# Fitting a nanobody to a Sphingomonas YfiR family protein

A binder for this YfiR family protein from Sphingomonas had to cover hydrophobic helical surfaces, pair with exposed backbone and accommodate nearby positive charge. The structures and binding effects described here were computed, and experiments might show something different.

Target sequence: MDALKCGLGLISALALCWAPAAGADTGVATAVKATYLVKFAQYVAWPPSTFANPSAPINLCIVGRDPFGSGIDQAAKGERVDRHPIVVRRMASIDRNSPCHIAFVAGAVAAKALPAVEGAPILTVTDLSETRLHGLMQFDLRGGHIGFQIDDVAARRAGLDISSRLLAIAFSLTSRPAQ

Starting nanobody: QVQLQESGGGLVQAGGSLRLSCAASGNIDRASYMGWYRQAPGKERELVASINFFGYKRYADSVKGRFTISRDNAKNTVYLQMNSLKPEDTAVYYCAARDGPWFRLGGDRAEDYRYWGQGTQVTVSS

The two are predicted to dock like this:
């Protein structure tokens, strides 16, 4: 009659220790971040030279590890800024000549990818829940809230113009007085 | 000061539809995160749906698949499309707004909402 302790109890305990409840919250957080990434396009102006024509896509590049899967493709479906449709692209690496306007950079490649595009007009985004590495923006979790940090000095140096509406809602903002 | 004005409530037969609107005015930057709450007689006020600045949506389990929240930032207006209405949906529906645009992982809390409308009655007859 001791089979109940070895079989059911151990399986239940292992399942509870490995509990998918944390994975469910992780899934929601990932979906929220995918929505944010797509919507960032409405608050950033790129140099006109990054577009071949007025209808050329805004390329949202997922570089390295893709935590979003099809969810970000769904979030981007039908989205556009003016005449620029938002298009999701996936790539293993990135450099200054990659056709990216937004680059979410994750996984082992991030340490090499971020310096490779430094100063290029590419909005680089990382996630502080996964890495200490900083892009021009990084997702950040504070008090249960999903937000982001922005380095506007570096963004301007790269030729990007980030809307004051987006800057105003960042958890942290690196900015310099006009001089 | 944010003022919230609800409209679109009324009497409807079970299985019918209503569309609620909530227009925000005043210092509308403080209405970045908006939602709908409802309160039936003898019950506590409960979340129905909320939507953040970027349009990410949350729904109560009891309304998922039947209700849709949306927003028009140009008009500073939030909508609640209510389909397949049931008598259990009978309540006063309140529009609410809070500071801060950020999505809260642990769920919405009514005490975080600073601004409230006066409410609109929805009655679903069987």
């Amino acid at each position: 009659m001791d089979a109940l302790k070895c079989g059911l109890g151990l399986i239940s305990a292992l399942a509870l220790c490995w509990a998918p409840a944390a994975g469910a919250d992780t899934g929601v957080a990932t979906a929220v971040k995918a929505t944010y990434l797509v919507k960032f396009a409405q608050y950033v102006a790129w140099p006109p030279s990054t577009f071949a024509n007025p209808s050329a896509p805004i390329n949202l590049c997922i570089v390295g590890r893709d935590p979003f899967g099809s969810g970000i493709d769904q979030a981007a479906k039908g989205e556009r800024v003016d005449r620029h449709p938002i298009v999701v692209r996936r790539m293993a690496s990135i450099d200054r000549n990659s056709p990216c306007h937004i680059a979410f950079v994750a996984g082992a490649v991030a340490a090499k990818a971020l310096p490779a595009v430094e100063g290029a007009p590419i909005l680089t985004v990382t996630d502080l829940s996964e890495t200490r590495l900083h892009g021009l923006m990084q997702f950040d979790l504070r008090g249960g809230h999903i937000g982001f940090q922005i380095d506007d000095v570096a963004a301007r140096r790269a030729g990007l113009d980030i809307s004051s509406r987006l800057l105003a809602i960042a958890f942290s903002l690196t900015s310099r007085p006009a001089q | 000061q944010v003022q919230l004005q609800e409209s679109g409530g009324g009497l409807v037969q079970a299985g019918g539809s209503l569309r609620l609107s909530c227009a925000a005015s005043g210092n509308i930057d403080r209405a970045s995160y908006m939602g709908w709450y409802r309160q039936a007689p003898g019950k506590e006020r409960e979340l129905v749906a909320s939507i953040n600045f970027f349009g990410y949506k949350r729904y109560a389990d009891s309304v998922k698949g039947r209700f849709t929240i949306s927003r028009d930032n140009a008009k500073n207006t939030v909508y609640l499309q209510m389909n397949s209405l049931k008598p259990e949906d009978t309540a006063v529906y309140y529009c609410a707004a809070r500071d801060g645009p950020w999505f809260r992982l642990g769920g919405d809390r009514a005490e975080d909402y600073r601004y409230w409308g006066q409410g609109t009655q929805v009655t679903v007859s069987s």

Residues are numbered sequentially along each chain, not by an antibody scheme. Each mutant was compared with the parent sequence, the best design up to that point.

## The CDR2 and CDR3 surface

The first mutant had tyrosine in place of Phe103, a CDR3 residue that rested against target Val28 and Val32 and formed backbone hydrogen bonds with Tyr36 and Ile146. It was predicted to bind less favorably than the parent sequence. No reliable pose emerged, but the added hydroxyl may have suited the valines poorly.

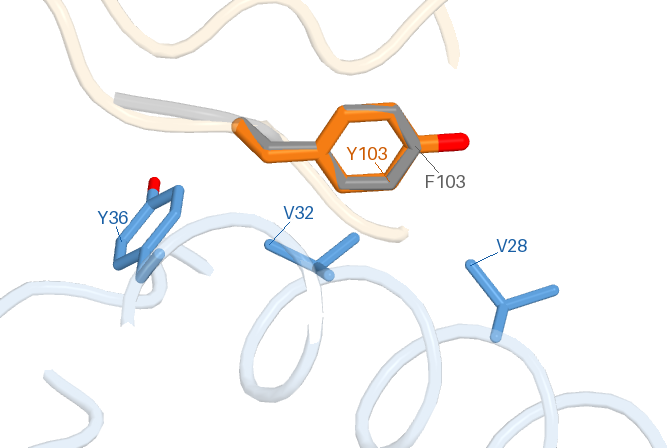
Tyrosine in place of Phe103 near target Val28, Val32 and Tyr36, with the old side chain gray, the new one orange and the target blue. Here and below, any dashes link polar atoms that lie close in one sampled model; the text goes by what most predictions agree on, which may be fewer bonds.

Next came arginine in place of Phe53, methionine in place of Pro101 and asparagine in place of Arg104. On the target, the old residues touched Tyr43, Arg165 and Ile169 (from position 53), Ile169 (101) and His145 (104). Predicted engagement fell sharply, and the binder could not be placed with confidence. Repulsion from target Arg165 was one possible cause.

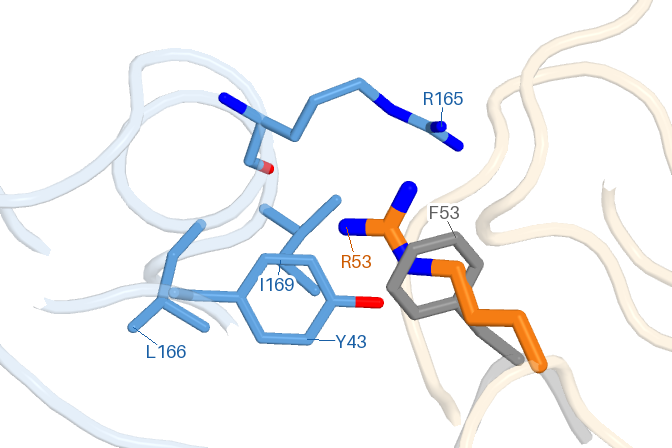
Arginine in place of Phe53, overlaid on the earlier pose beside target Tyr43, Arg165 and Ile169.

Leucine in place of Tyr56 changed a CDR2 residue lying against target Ala31, Val32 and Thr35. This binder was predicted to grip better and became the parent sequence. Leucine touched target Val32, Thr35 and Tyr36, while binder Pro101 gained a backbone hydrogen bond to Tyr36 and binder Arg98 lost its bond to His145. The smaller side chain probably let the loops settle against the helix.

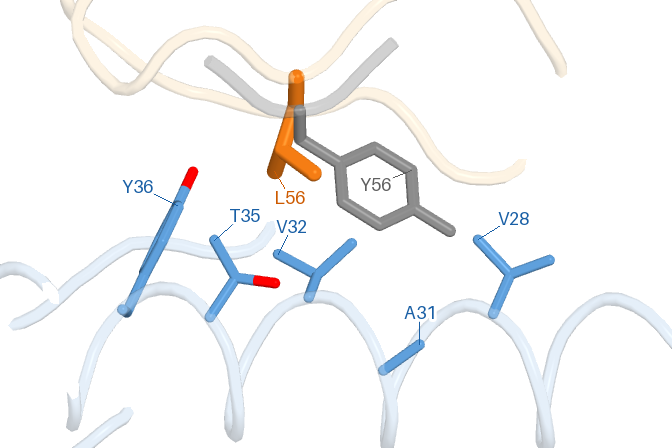
Leucine in place of Tyr56 beside target Val32, Thr35 and Tyr36.

The next mutant combined isoleucine in place of Phe53, valine in place of Asp99 and glycine in place of Pro101. Position 53 lay against target Tyr43, Arg165 and Ile169, position 99 had no steady contact, and the proline touched Tyr36, Phe148 and Ile169. The expected effect on affinity was beneficial, and all three were carried forward. Ile53 gained a backbone hydrogen bond to target Tyr43, Gly101 paired with the backbone of target Ile169, and Val99 still made no steady contact. Glycine has the amide hydrogen that proline lacks and may have allowed a closer approach, though no mutation was isolated.

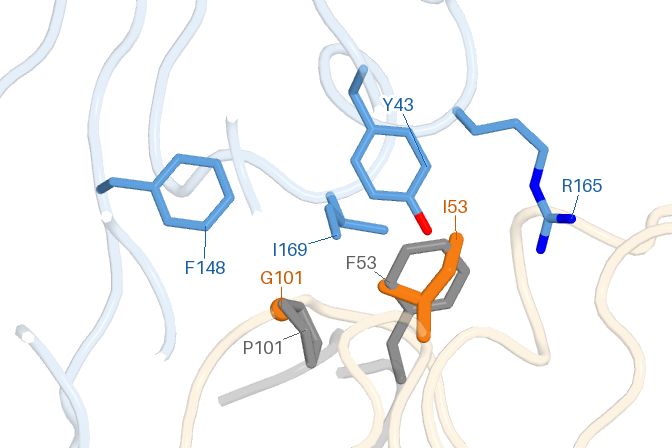
Isoleucine in place of Phe53 and glycine in place of Pro101 near target Tyr43, Phe148, Arg165 and Ile169.

## Around target Arg165 and Ile169

Arginine in place of Ser32, a CDR1 residue that grazed target Ile169, came with phenylalanine in place of Ile53 and methionine in place of Gly101, the residues just described. The modelled complex was far less favorable. The pose shifted, position 101 lost its backbone pairing, binder Asp29 lost a salt bridge to Arg165, and binder Phe54 left Phe148 and Leu166. Added bulk may have displaced the loops.

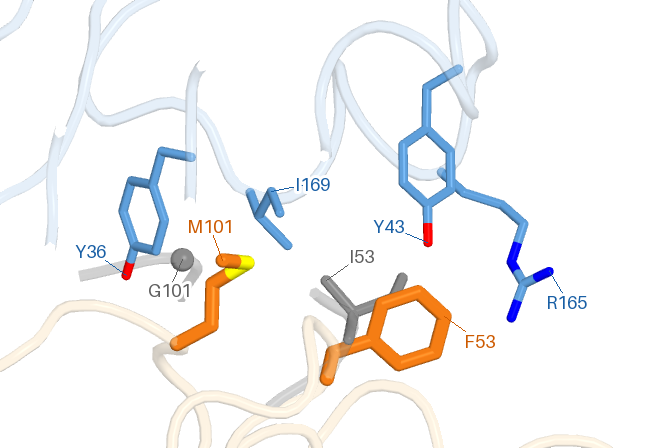
Methionine in place of Gly101 and phenylalanine in place of Ile53 near target Tyr36, Tyr43, Arg165 and Ile169.

Arginine in place of Ser32 was then tested alone. Modelled engagement was greatly reduced, so this mutation could have sufficed to explain the preceding result. The arginine approached target Arg165, while binder Phe54 and Gly101 lost their contacts with Ile169. Both bulk and like charge were plausible causes.

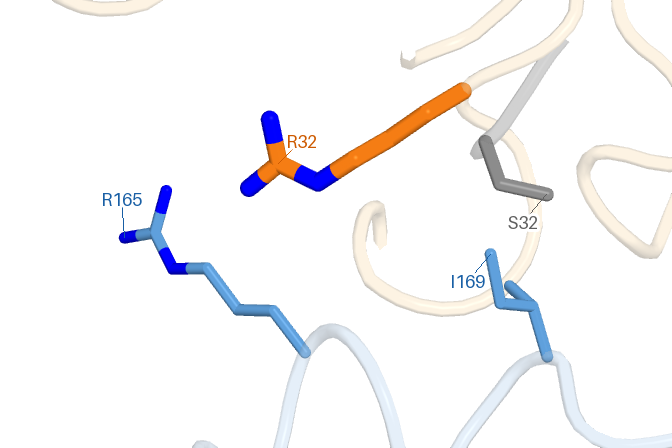
Arginine in place of Ser32 near target Arg165 and Ile169.

Another mutant had proline in place of Asp29, valine in place of Ser32 and tryptophan in place of Leu105. Besides its salt bridge, the aspartate touched target Ala168; the leucine nestled among target Val28, Ala29, Gly144 and Ile146, pairing its backbone with Gly144. The predicted grip was much worse, with no dependable pose. Tryptophan may have been too large, but the CDR1 mutations could also have been responsible.

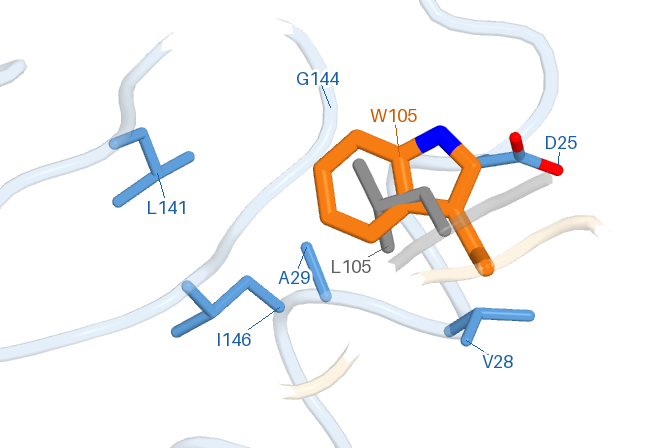
Tryptophan in place of Leu105 among target Val28, Ala29, Gly144 and Ile146.

## The target strand and neighboring helices

Threonine in place of Ile28, proline in place of Arg104 and proline in place of Ala110 were introduced together. The isoleucine brushed target Arg165, the arginine lay against His145, and the alanine had no steady contact. The computed effect on affinity was detrimental. Pro104 still touched His145, but binder Gly101 lost its pairing with Ile169, and Ile53 its side-chain contact with Tyr43. The prolines may have reshaped CDR3.

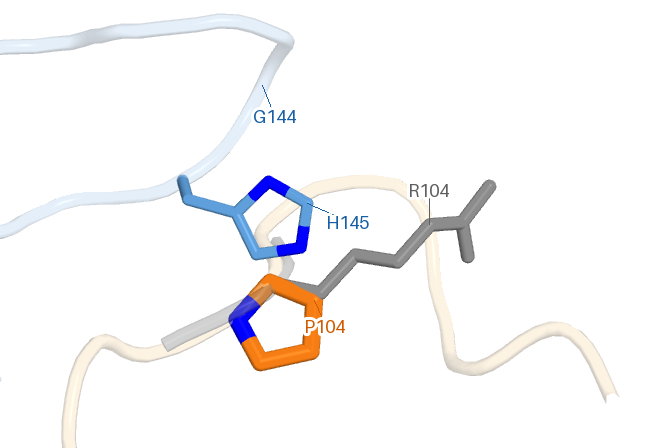
Proline in place of Arg104 beside target Gly144 and His145.

The following mutant carried leucine in place of Ile53, tyrosine in place of Phe54 and proline in place of Leu105. Positions 53 and 105 had the contacts described above, while Phe54 sat among target Tyr36, Lys39, Phe40, Tyr43, Phe148, Leu166 and Ile169. Computed binding was far less favorable, and the pose was uncertain. Burying a hydroxyl or removing the backbone amide hydrogen at 105 could each have been costly.

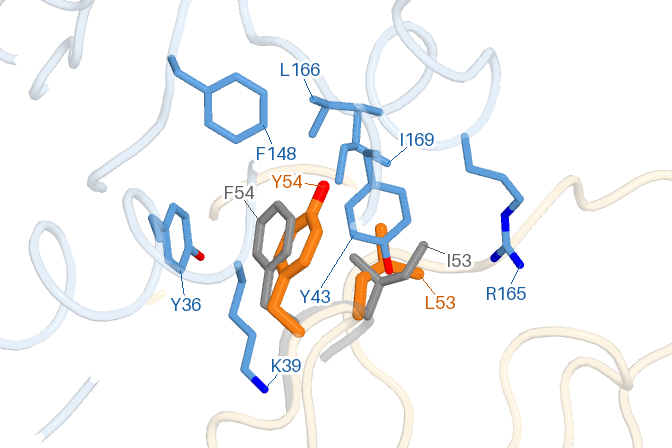
Tyrosine in place of Phe54 and leucine in place of Ile53, overlaid on the earlier pose near target Tyr36, Tyr43, Phe148 and Leu166.

Arginine in place of Leu105 altered only the residue beside target Val28, Ala29 and Ile146. Predicted engagement dropped steeply. Arginine kept the Gly144 pairing and formed a salt bridge with target Asp25, but left Val28 and Ala29; binder Asn52 and Gly101 lost hydrogen bonds to Tyr36 and Ile169, respectively. The salt bridge apparently could not replace leucine's hydrophobic fit.

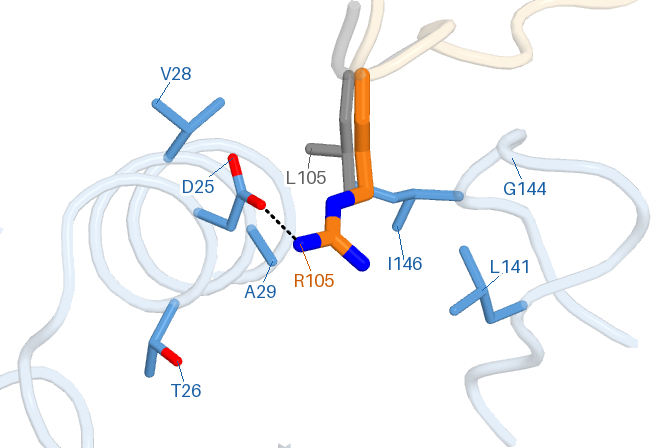
Arginine in place of Leu105 near target Asp25, Val28, Ala29 and Ile146.

Methionine in place of Asp29, proline in place of Ser32 and glycine in place of Leu105 revisited the contacts with target Arg165, Ile169 and Ile146, respectively. This mutant was expected to grip far worse and had no convincing pose. Glycine presumably left leucine's niche empty, although the CDR1 mutations confounded that reading.

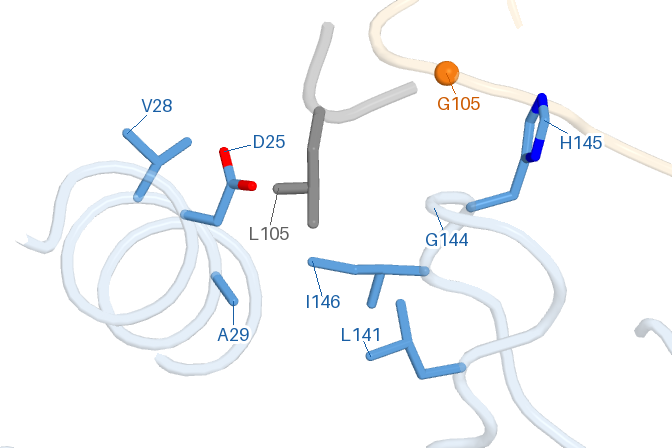
Glycine in place of Leu105, overlaid on the earlier pose near target Val28, Ala29 and Ile146.

## The aromatic pocket and its rim

Leucine was next put in place of Asp29, Phe54 and Arg104, which met target Arg165, the aromatic pocket around Phe40, and His145, respectively. The predicted effect on affinity was strongly detrimental. Without a trustworthy pose the cause remained open, but leucine may have underfilled the pocket.

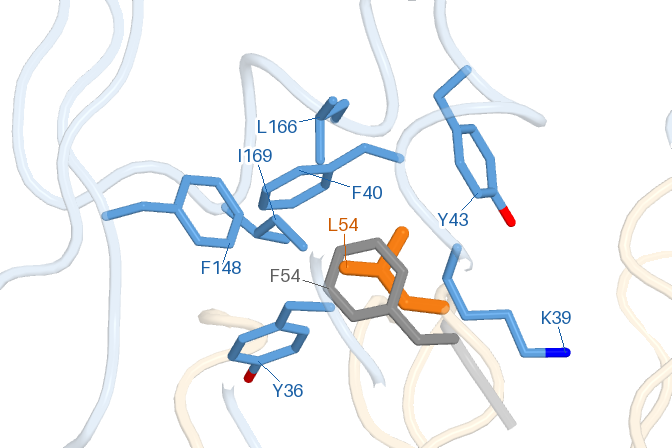
Leucine in place of Phe54 among target Tyr36, Phe40, Tyr43 and Phe148.

Phenylalanine in place of Ile53 and tyrosine in place of Leu56 came with alanine in place of Gly101. The old residues touched target Tyr43 and Arg165 (from position 53), Val32 (56), and Tyr36 and Ile169 (101). The mutant was predicted to bind far less favorably. The rings recovered their original contacts and alanine touched Phe148 and Ile169, yet the backbone bonds to Tyr43 and Ile169 disappeared. Close backbone approach seemed to matter more than added bulk.

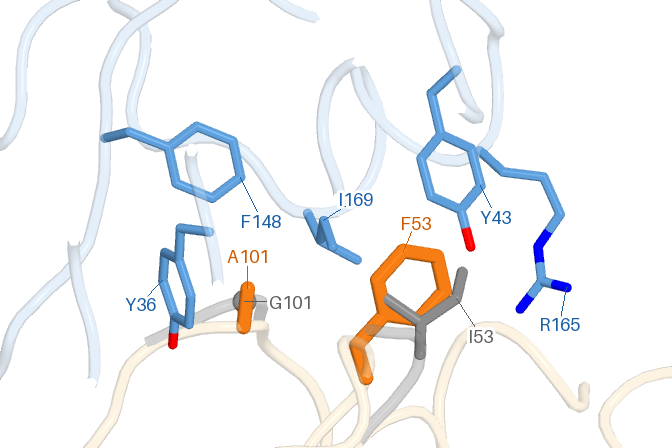
Alanine in place of Gly101 and phenylalanine in place of Ile53 near target Tyr43, Phe148 and Ile169.

Threonine in place of Asn52, which hydrogen-bonded to target Tyr36, accompanied tyrosine in place of Leu56 and leucine in place of Gly101, beside target Val32 and Ile169. Modelled engagement was much reduced, and no pose was secure. Crowding at 101 would fit the earlier mutants, though it was not isolated.

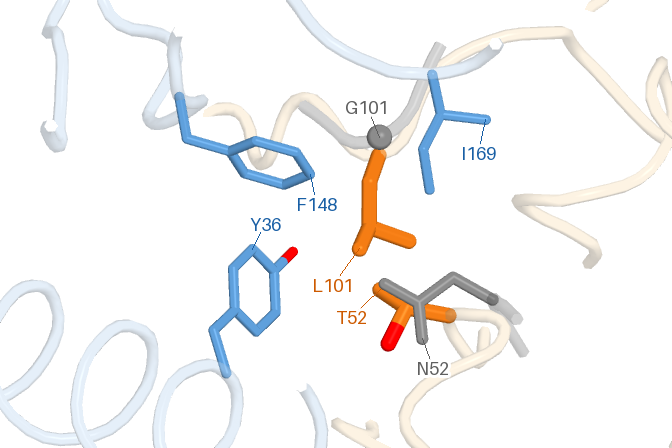
Leucine in place of Gly101 and threonine in place of Asn52 near target Tyr36, Phe148 and Ile169.

## The CDR1 edge

Threonine in place of Ile28, leucine in place of Asp29 and isoleucine in place of Ala31 changed CDR1 alone. Position 28 had grazed target Arg165, position 29 held the salt bridge, and position 31 had no steady contact. The predicted grip improved, and all three were kept. Leu29 lay against target Arg165 and Ala168, and both Leu29 and Ile31 made backbone hydrogen bonds to Arg165, while Thr28 only brushed it. These contacts apparently outweighed the lost salt bridge. Thr28 and Leu29 had each appeared in a poorer mutant, showing why a combination cannot settle the worth of its members.

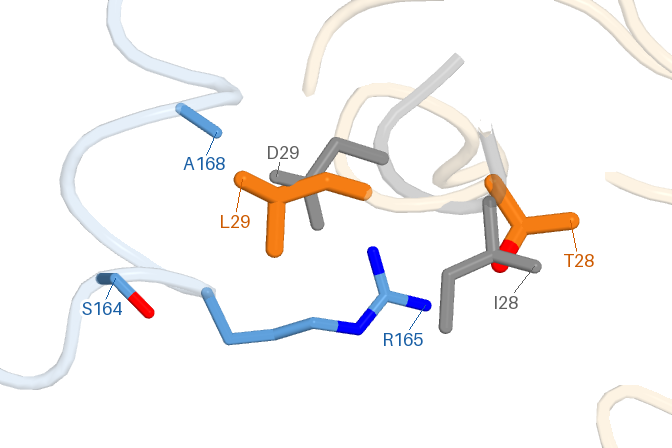
Leucine in place of Asp29 and threonine in place of Ile28 near target Ser164, Arg165 and Ala168.

## The interface as a whole

That mutant was the best overall, with a confidently modelled interface and far better predicted binding than the start. It retained Thr28, Leu29, Ile31, Ile53, Leu56, Val99 and Gly101.

Final sequence: QVQLQESGGGLVQAGGSLRLSCAASGNTLRISYMGWYRQAPGKERELVASINIFGLKRYADSVKGRFTISRDNAKNTVYLQMNSLKPEDTAVYYCAARVGGWFRLGGDRAEDYRYWGQGTQVTVSS

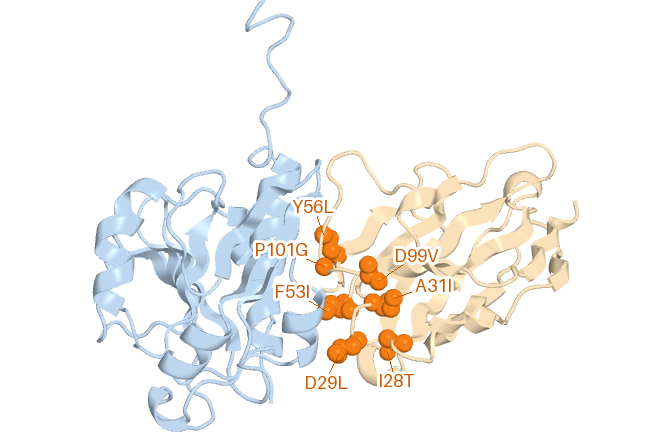
The final complex, with the target pale blue, the binder pale orange and side chains differing from the start as orange spheres.

The predictions favored a binder with Phe54 in the aromatic pocket, Phe103 and Leu105 on the hydrophobic patch by target Val28, Ala29 and Ile146, and compact aliphatic residues at 53 and 56. Binder Asn52 bonded to Tyr36, while Trp102 and Arg104 covered His145; none of these three was tested alone. The favored designs paired backbone with target Gly144, Ile146 and Ile169, the last through glycine at 101, and the best met Arg165 with CDR1 backbone and a nonpolar side chain. The predictions argued against arginine at binder positions 32 and 105, a hydroxyl at 103 and, less certainly, added bulk at 101 or replacement of Phe54.